# Fitting a nanobody to an EthD domain

The binder, a nanobody, covers a patch of helix, strand and surrounding loops on its target, an EthD domain-containing protein from Cladophialophora. Every structure and effect on binding described here comes from computation, not experiment.

Target sequence: MAPGCVVIYFNPIQSDGEDVLPSWRKKVQEKIPGFQLRTKMVATDPSDIEANFYRYEDFIEVEDASKVTKDLIKDMCEESPLQHSDWHVYERISKDKRDDLVGDERPAGSQIVQVGSAPIDSPEHMEEYHTWYRTEHRPRLSKVQGWCIGTRWQFLFEHGDGKAPRRRILAQQQYEKENGLGGTQWKSSMQSEWSKRVISNVEMPSHRRTWEIVQ

Starting binder: QVQLVESGGGLVQAGGSLRLSCAASGRTDDILTTGWFRQAPGKERDIVAAINLIVDVTYYADSVKGRFTISRDNAKNTVYLQMNSLKPEDTAVYYCNAQGSNGYFVGGYNSWGQGTQVTVSS

Co-folded model of the target and the binder:
Amino acid sequence: MAPGCVVIYFNPIQSDGEDVLPSWRKKVQEKIPGFQLRTKMVATDPSDIEANFYRYEDFIEVEDASKVTKDLIKDMCEESPLQHSDWHVYERISKDKRDDLVGDERPAGSQIVQVGSAPIDSPEHMEEYHTWYRTEHRPRLSKVQGWCIGTRWQFLFEHGDGKAPRRRILAQQQYEKENGLGGTQWKSSMQSEWSKRVISNVEMPSHRRTWEIVQ
Amino acid sequence: QVQLVESGGGLVQAGGSLRLSCAASGRTDDILTTGWFRQAPGKERDIVAAINLIVDVTYYADSVKGRFTISRDNAKNTVYLQMNSLKPEDTAVYYCNAQGSNGYFVGGYNSWGQGTQVTVSS
């Protein structure tokens, strides 16, 4: 029993008609077991039909990932009014928060970085990846100006159009609107001999998306 | 924005070599990774090779390991794909892609060029 998330990547219906998102979101909240929190996001990275196809995301945290079933997600996806969507379900690996934050605040304007990683699927490589992330990578990321919250997630299953790239591990970092992404501290999070080994021991390159939290 | 221009494709016999170039212009100081992808007729676009420009770590698809080498020239903002021991199954349109660190998608997909055709005859 572990906390989970349902990540809904979507593009809305291309229509000048009624905005169906509020009623759809209400139904999603009512149907997803153990619904705890929704974070609404819009993409800040460039549009790209191959990789950055989805421009919207609802990130939904749930109490117990095991209560979210494949049949439930399939039915909800097929009943949705969305033009395109991909629904990914994860189980949480870890959560870290900047010491001076009172709660898990997700203010509009905050930036979200999502990185999907594919370490070689063996016990040795997976353990090295997780140990490296916990003991070196995340501590260095947490020193980047504006870093707020970091979470990591283990992929369970998906349903949808197959247009959202997916990896075995999802790492998500929340930053203040003004932040040090791309700067020297951020670069240092990858600059060690250990980092070089871990980053090279993958089945495929990482997949990165960036988002802004909206009201 | 980053603009990418591919060149160096052509027709070559099996066993031959080609070097592809991907020249970047615009906001190039934000680039995290540059990669090469290829698409054969009727197939999806597949990753071939990539280089993380922060740490100089490279990735190669299994089908090209030992035959292809990705490298860079920072002074020219150019990434190269040296393709040796070419096979007919390497025939495809080759695309380069770059991804940034500050609000860009790290799947390498800030932009795609028109691609450059590589044709390997038996």

Numbering runs sequentially along each chain, without an antibody scheme. Each round makes replacements in the running best binder, and they carry forward only if the variant comes out ahead.

## The binding loops and the surface around target W186 and R208

Round 1. Binder L32 rests on target W186 and M190, while binder N110 grazes target P46. What follows from L to I at position 32 and N to Y at position 110?

Prediction: The variant comes out ahead and becomes the running best. I32 trades target M190 for R208, and Y110 brushes target P46 and D48. Either replacement could be responsible.

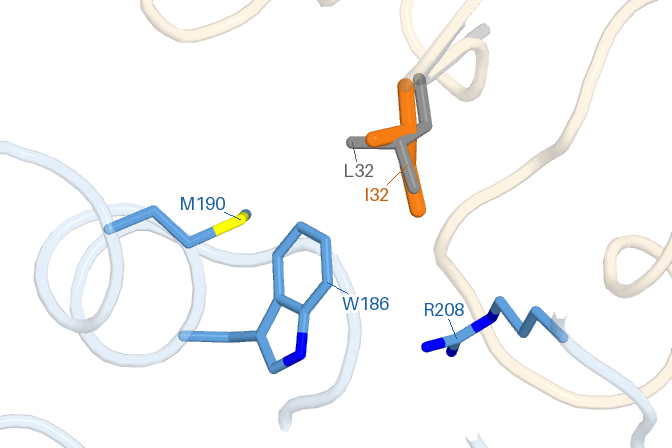
L to I at position 32 near target W186, M190 and R208, with the old side chain gray, the new one orange and target residues blue. Dashes in these pictures mark polar contacts in a single prediction; the description keeps to bonds found in a majority of the models.

Round 2. Binder G107 has no stable contact, and G108 skims target D45. Do G to R at position 107 and G to T at position 108 help?

Prediction: Binding is predicted to weaken. R107 hydrogen-bonds to the target T44 backbone and T108 to target R208, but the binder shifts and I32 loses its packing, which may outweigh those gains.

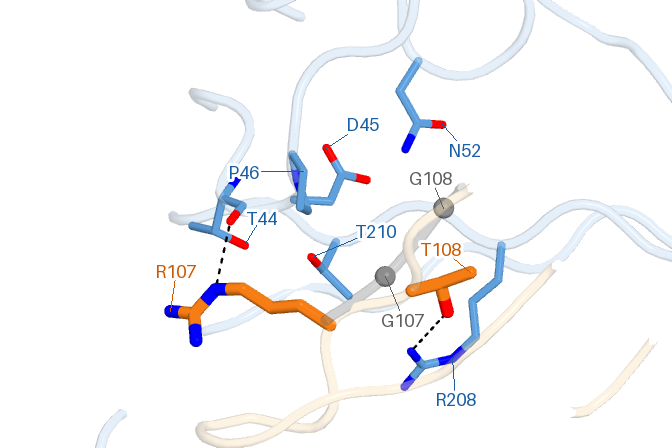
G to R at position 107 and G to T at position 108, near target T44, D45 and R208.

Round 3. Binder V55 lies against target M190, and Y104 lightly touches target T44 and Q111. What about V to T at position 55 with Y to F at position 104?

Prediction: This pair comes out behind. T55 adds target K196, and F104 moves to target K177. Polar threonine may suit the nonpolar methionine less well, though the effects are not separated.

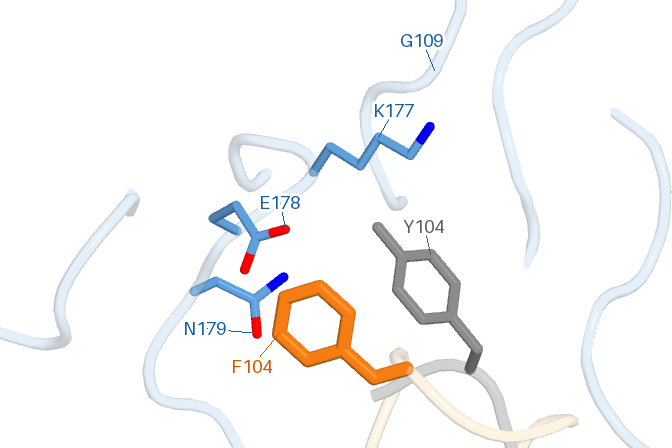
Y to F at position 104, near target K177 and N179.

Round 4. Binder I32 contacts target W186 and R208, and S111 hydrogen-bonds to the target S47 backbone. How do I to L at position 32 and S to Y at position 111 fare?

Prediction: They fall behind. L32 lets go of target R208 and Y111 finds no lasting partner; either loss could matter.

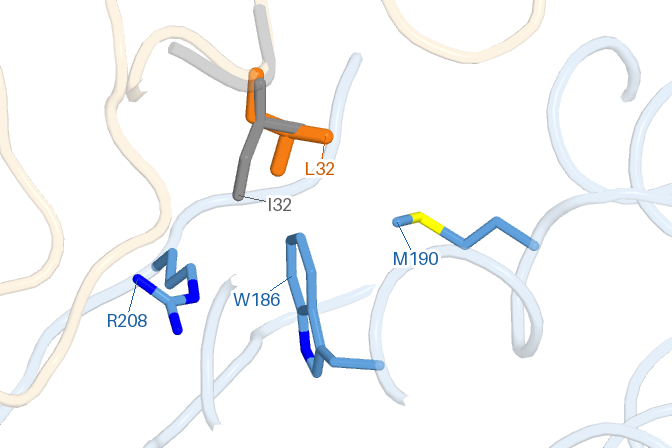
I to L at position 32, near target W186, M190 and R208.

Round 5. Binder V57 sits on target K196, I199 and S200, while S101 touches target W186 and bonds through its backbone to target R208. What do V to T at position 57 and S to M at position 101 do?

Prediction: The variant is expected to bind far more weakly. These contacts persist and M101 adds target L181 and G182, but the binder moves. Placing a hydroxyl beside nonpolar target I199 may be costly.

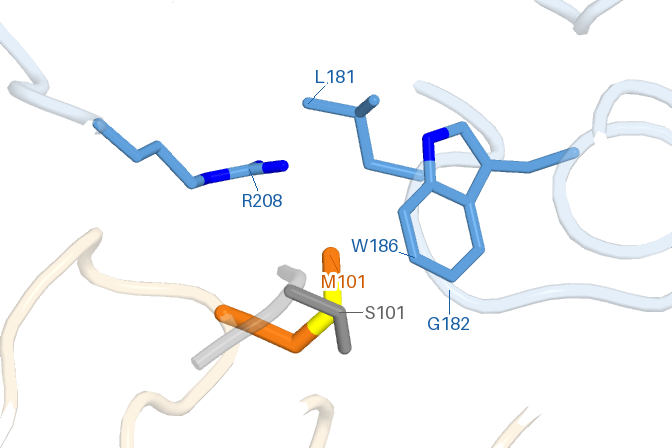
S to M at position 101, near target L181, G182 and W186.

## CDR2 and the helical face

Round 6. Binder N52 grazes target M190 and I199, and Y59 lies on target M204 and P205. What comes of N to D at position 52 and Y to E at position 59?

Prediction: The design falls far behind, and cannot be placed reliably on the target. Negative charges probably suit this largely nonpolar surface poorly.

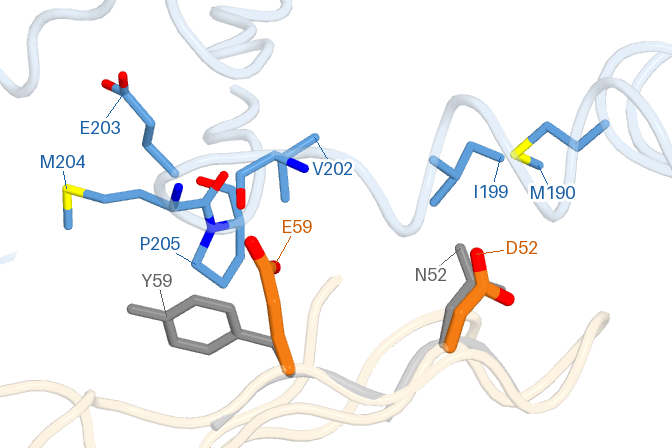
N to D at position 52 and Y to E at position 59, overlaid on the earlier pose near target M190, I199, M204 and P205.

Round 7. Binder N52 skims target M190 and I199, while V55 presses on that same methionine. How about N to H at position 52 and V to A at position 55?

Prediction: Modelled binding tightens, and both replacements join the running best. Their contacts are unchanged, but binder I54 and Q99 gain hydrogen bonds to target Q191 and R208, respectively. The loops may be settling more comfortably.

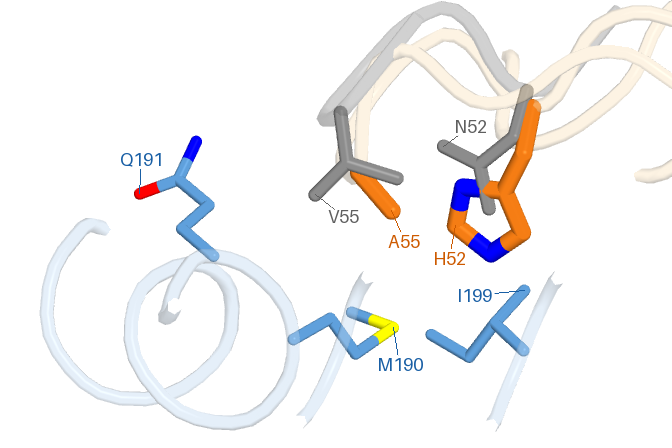
N to H at position 52 and V to A at position 55, near target M190, Q191 and I199.

Round 8. Binder I54 nestles among target W186, K187, M190 and Q191. Does I to L at position 54 matter?

Prediction: Leucine comes out behind. It loses target W186 and Q191, including the backbone hydrogen bond, suggesting that isoleucine's branching fits this helix better.

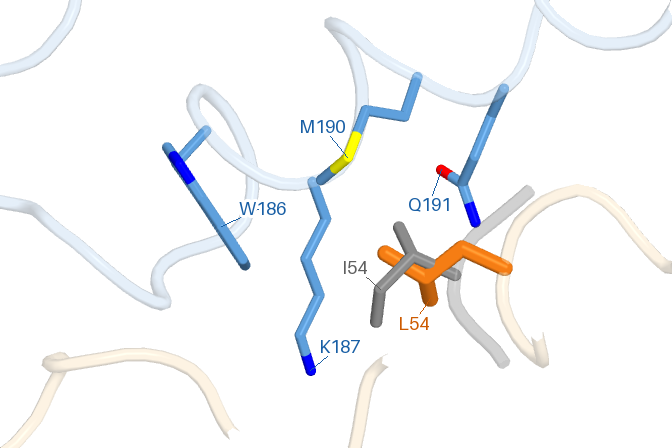
I to L at position 54, near target W186, K187, M190 and Q191.

## CDR3 and the target strand

Round 9. Neither binder G107 nor G108 now holds a contact. In this setting, what do G to R at position 107 and G to T at position 108 bring?

Prediction: Computed binding is far weaker. R107 reaches target T44 and T108 bonds to target R208 and T210, but the binder shifts. Its Q99 and S101 lose their bonds to target R208, and S101 leaves target W186, probably a poor trade.

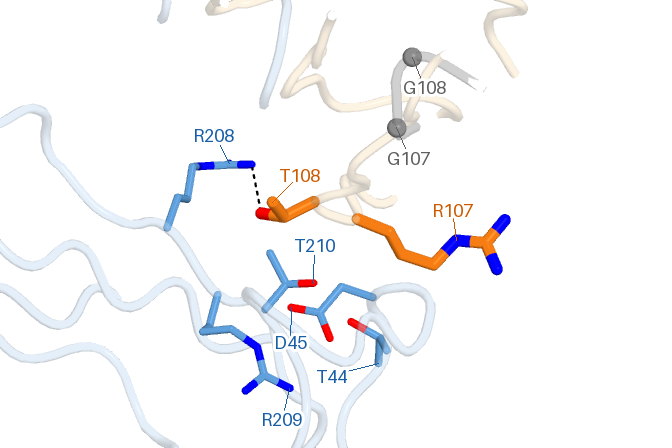
G to R at position 107 and G to T at position 108 near target T44, R208 and T210, with the old binder overlaid on the new pose.

Round 10. The binder G100 backbone bonds to target R208, while F105 has no regular partner. What happens with G to D at position 100 and F to P at position 105?

Prediction: The variant lands far behind. D100 loses the bond, and P105 only brushes target N52. Removing glycine and adding proline both restrict a backbone, which may distort this loop.

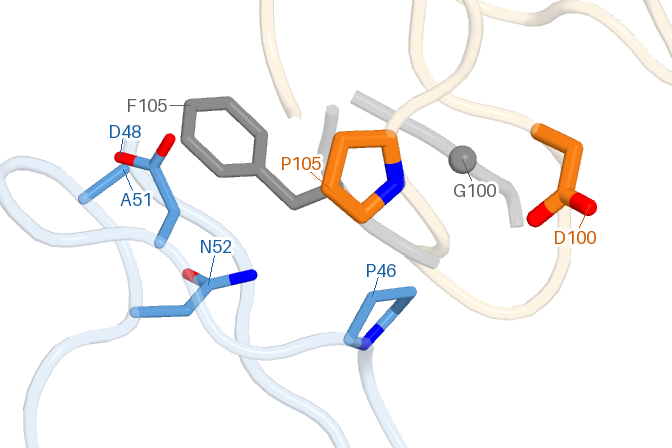
G to D at position 100 and F to P at position 105, near target P46, D48 and N52.

Round 11. Binder Q99 bonds to the target R208 backbone; G103 grazes target T44, D45 and T210; G108 is unengaged. What of Q to E at position 99, G to A at position 103 and G to T at position 108?

Prediction: Together they come out behind. E99 forms a salt bridge with target R208 and T108 hydrogen-bonds to it, yet the binder shifts and its S101 loses a bond there. The original backbone bonds may be worth more.

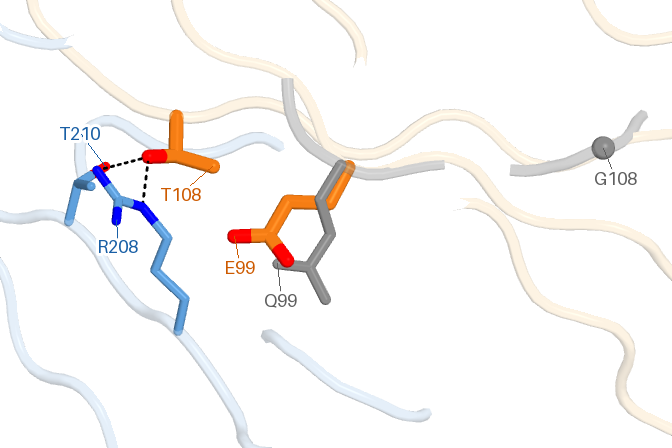
Q to E at position 99 and G to T at position 108 near target R208 and T210, with the old binder overlaid on the new pose.

Round 12. Binder G100 bonds to target R208, Y104 skims target T44, and V106 lacks a stable contact. How do G to Y at position 100, Y to I at position 104 and V to L at position 106 perform?

Prediction: Weaker binding is expected. L106 reaches target L181, but Y100 and I104 hold nothing, and binder Q99 loses its bond. Loosening from target R208 is a plausible cause.

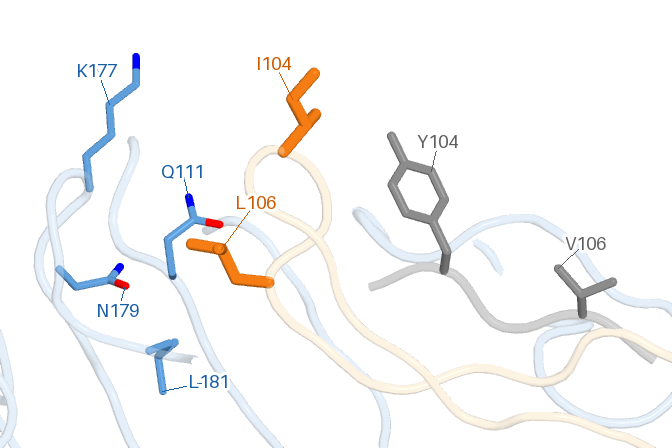
Y to I at position 104 and V to L at position 106 near target Q111 and L181, with the old binder overlaid on the new pose.

## The surface from target M190 to P205

Round 13. Binder A55 touches target M190, and Y59 covers target M204 and P205. What results from A to D at position 55 and Y to S at position 59?

Prediction: The design comes out far behind, with no trustworthy placement. Adding charge beside methionine or removing the aromatic ring could each undermine nonpolar packing.

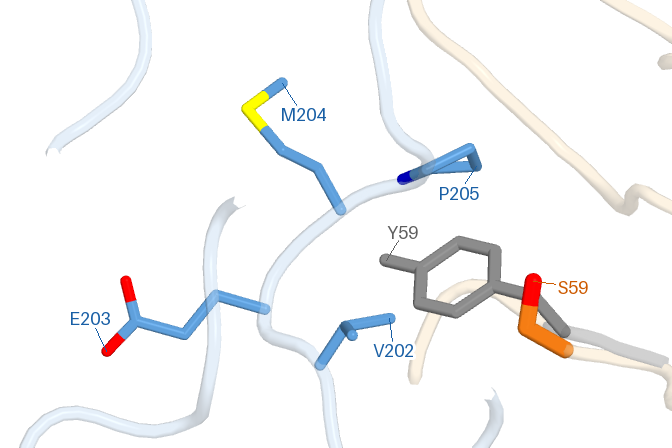
Y to S at position 59, overlaid on the earlier pose near target M204 and P205.

Round 14. Binder V57 meets target K196, I199 and S200, and Q99 bonds to the target R208 backbone. Where do V to S at position 57 and Q to I at position 99 lead?

Prediction: The variant is predicted to bind more weakly. S57 loses target I199, I99 cannot make glutamine's bond, and the binder moves. A new salt bridge from binder D56 to target K196 apparently fails to compensate.

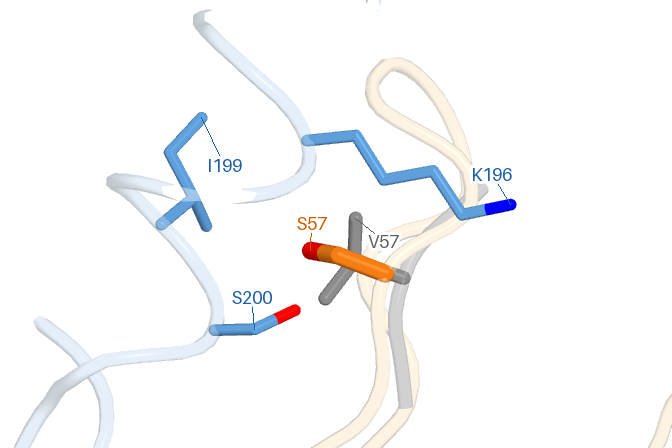
V to S at position 57, near target K196, I199 and S200.

## CDR3 between the strand and the target's T44 to N52 loop

Round 15. Binder S101 contacts target W186 and R208, while G107 and G108 remain unengaged. What about S to M at position 101, G to R at position 107 and G to T at position 108?

Prediction: The combination comes out ahead and becomes the running best. In a shifted pose, M101 rests on target W186, R107 meets target T44, and T108 bonds to target D45 and T210. Only M101 distinguishes this from round 9, so methionine makes the difference here, perhaps by reaching W186 where serine cannot.

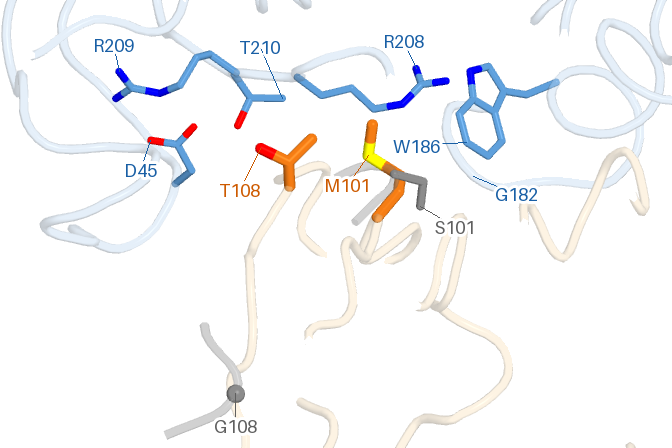
S to M at position 101 and G to T at position 108, near target D45, W186, R208 and T210.

Round 16. Binder F105 makes no lasting contact. Does F to T at position 105 change anything?

Prediction: The design is predicted to bind more tightly, and T105 is kept. It has no steady partner either, so its own contacts offer no explanation. Binder T108 gains a bond to the target T210 backbone, hinting at an effect on loop shape.

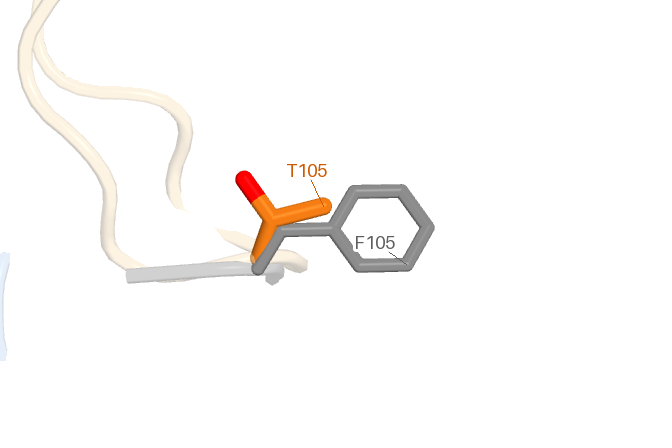
F to T at position 105, with no target residue near enough to draw.

Round 17. Binder Y110 now lies against target A51, N52 and H207 and bonds to the target R208 backbone. What does Y to S at position 110 do?

Prediction: Serine falls far behind. It bonds to target D48 instead, and binder Q99 loses target S206 and R208. Serine is probably too short to span the site.

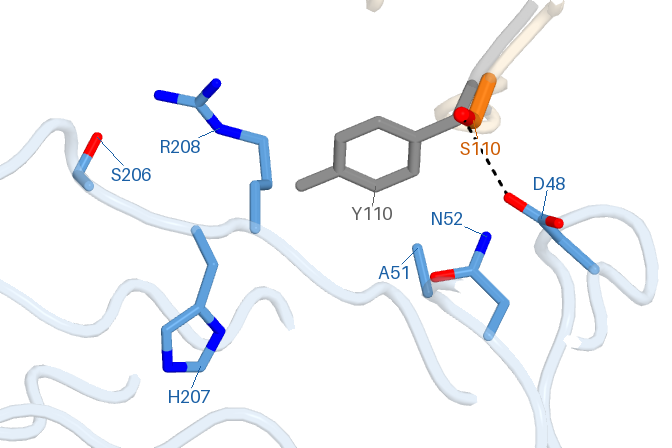
Y to S at position 110, near target D48, N52, H207 and R208.

Round 18. With binder Y110 still touching target A51, N52, H207 and R208, how does Y to W at position 110 compare?

Prediction: Modelled binding is much weaker. W110 sits on target D48 and A51, and binder Q99 again loses its bonds. The site seems to need tyrosine's shape and hydroxyl more than aromatic bulk.

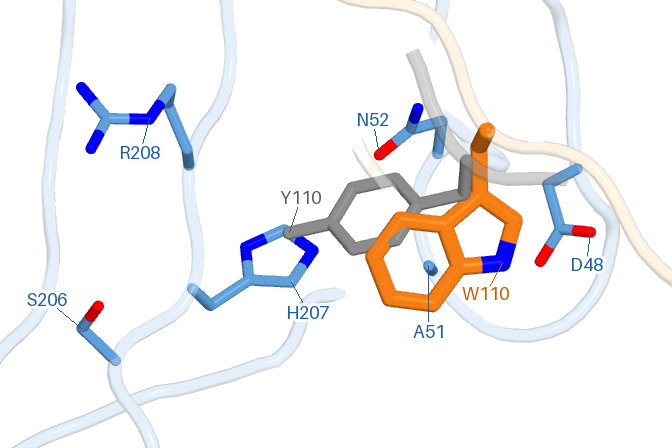
Y to W at position 110, near target D48, A51, H207 and R208.

## The whole interface

The overall best is the round 16 design, far ahead of the start in the prediction and with a confidently modelled interface. Its new residues are I32, H52, A55, M101, T105, R107, T108 and Y110.

Final binder: QVQLVESGGGLVQAGGSLRLSCAASGRTDDIITTGWFRQAPGKERDIVAAIHLIADVTYYADSVKGRFTISRDNAKNTVYLQMNSLKPEDTAVYYCNAQGMNGYTVRTYYSWGQGTQVTVSS

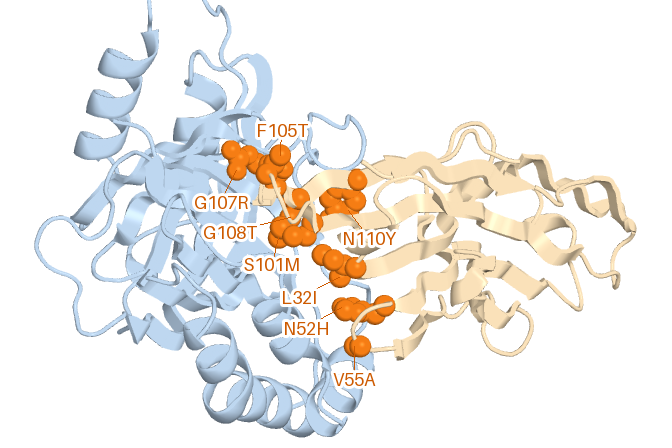
The final complex, with the target pale blue, the binder pale orange and side chains that differ from the start as orange spheres.

On the target's helical face, the predictions favor well-fitted nonpolar side chains: binder I32, I54 and M101 around target W186, and binder A55 and V57 at target I199. They also favor keeping aromatic Y59 over target M204 and P205. Variants that put acidic or small polar residues at binder positions 52, 55, 57 or 59 all fall behind, although each carries more than one replacement.

Along the target strand, the predictions favor hydrogen bonds to its backbone from binder Q99, T108 and especially Y110, with threonine preferred to phenylalanine at position 105. They favor R107 and T108 only in company with M101, and they caution against replacing binder Q99, G100 or Y110, or gaining a salt bridge at the expense of existing packing and backbone bonds.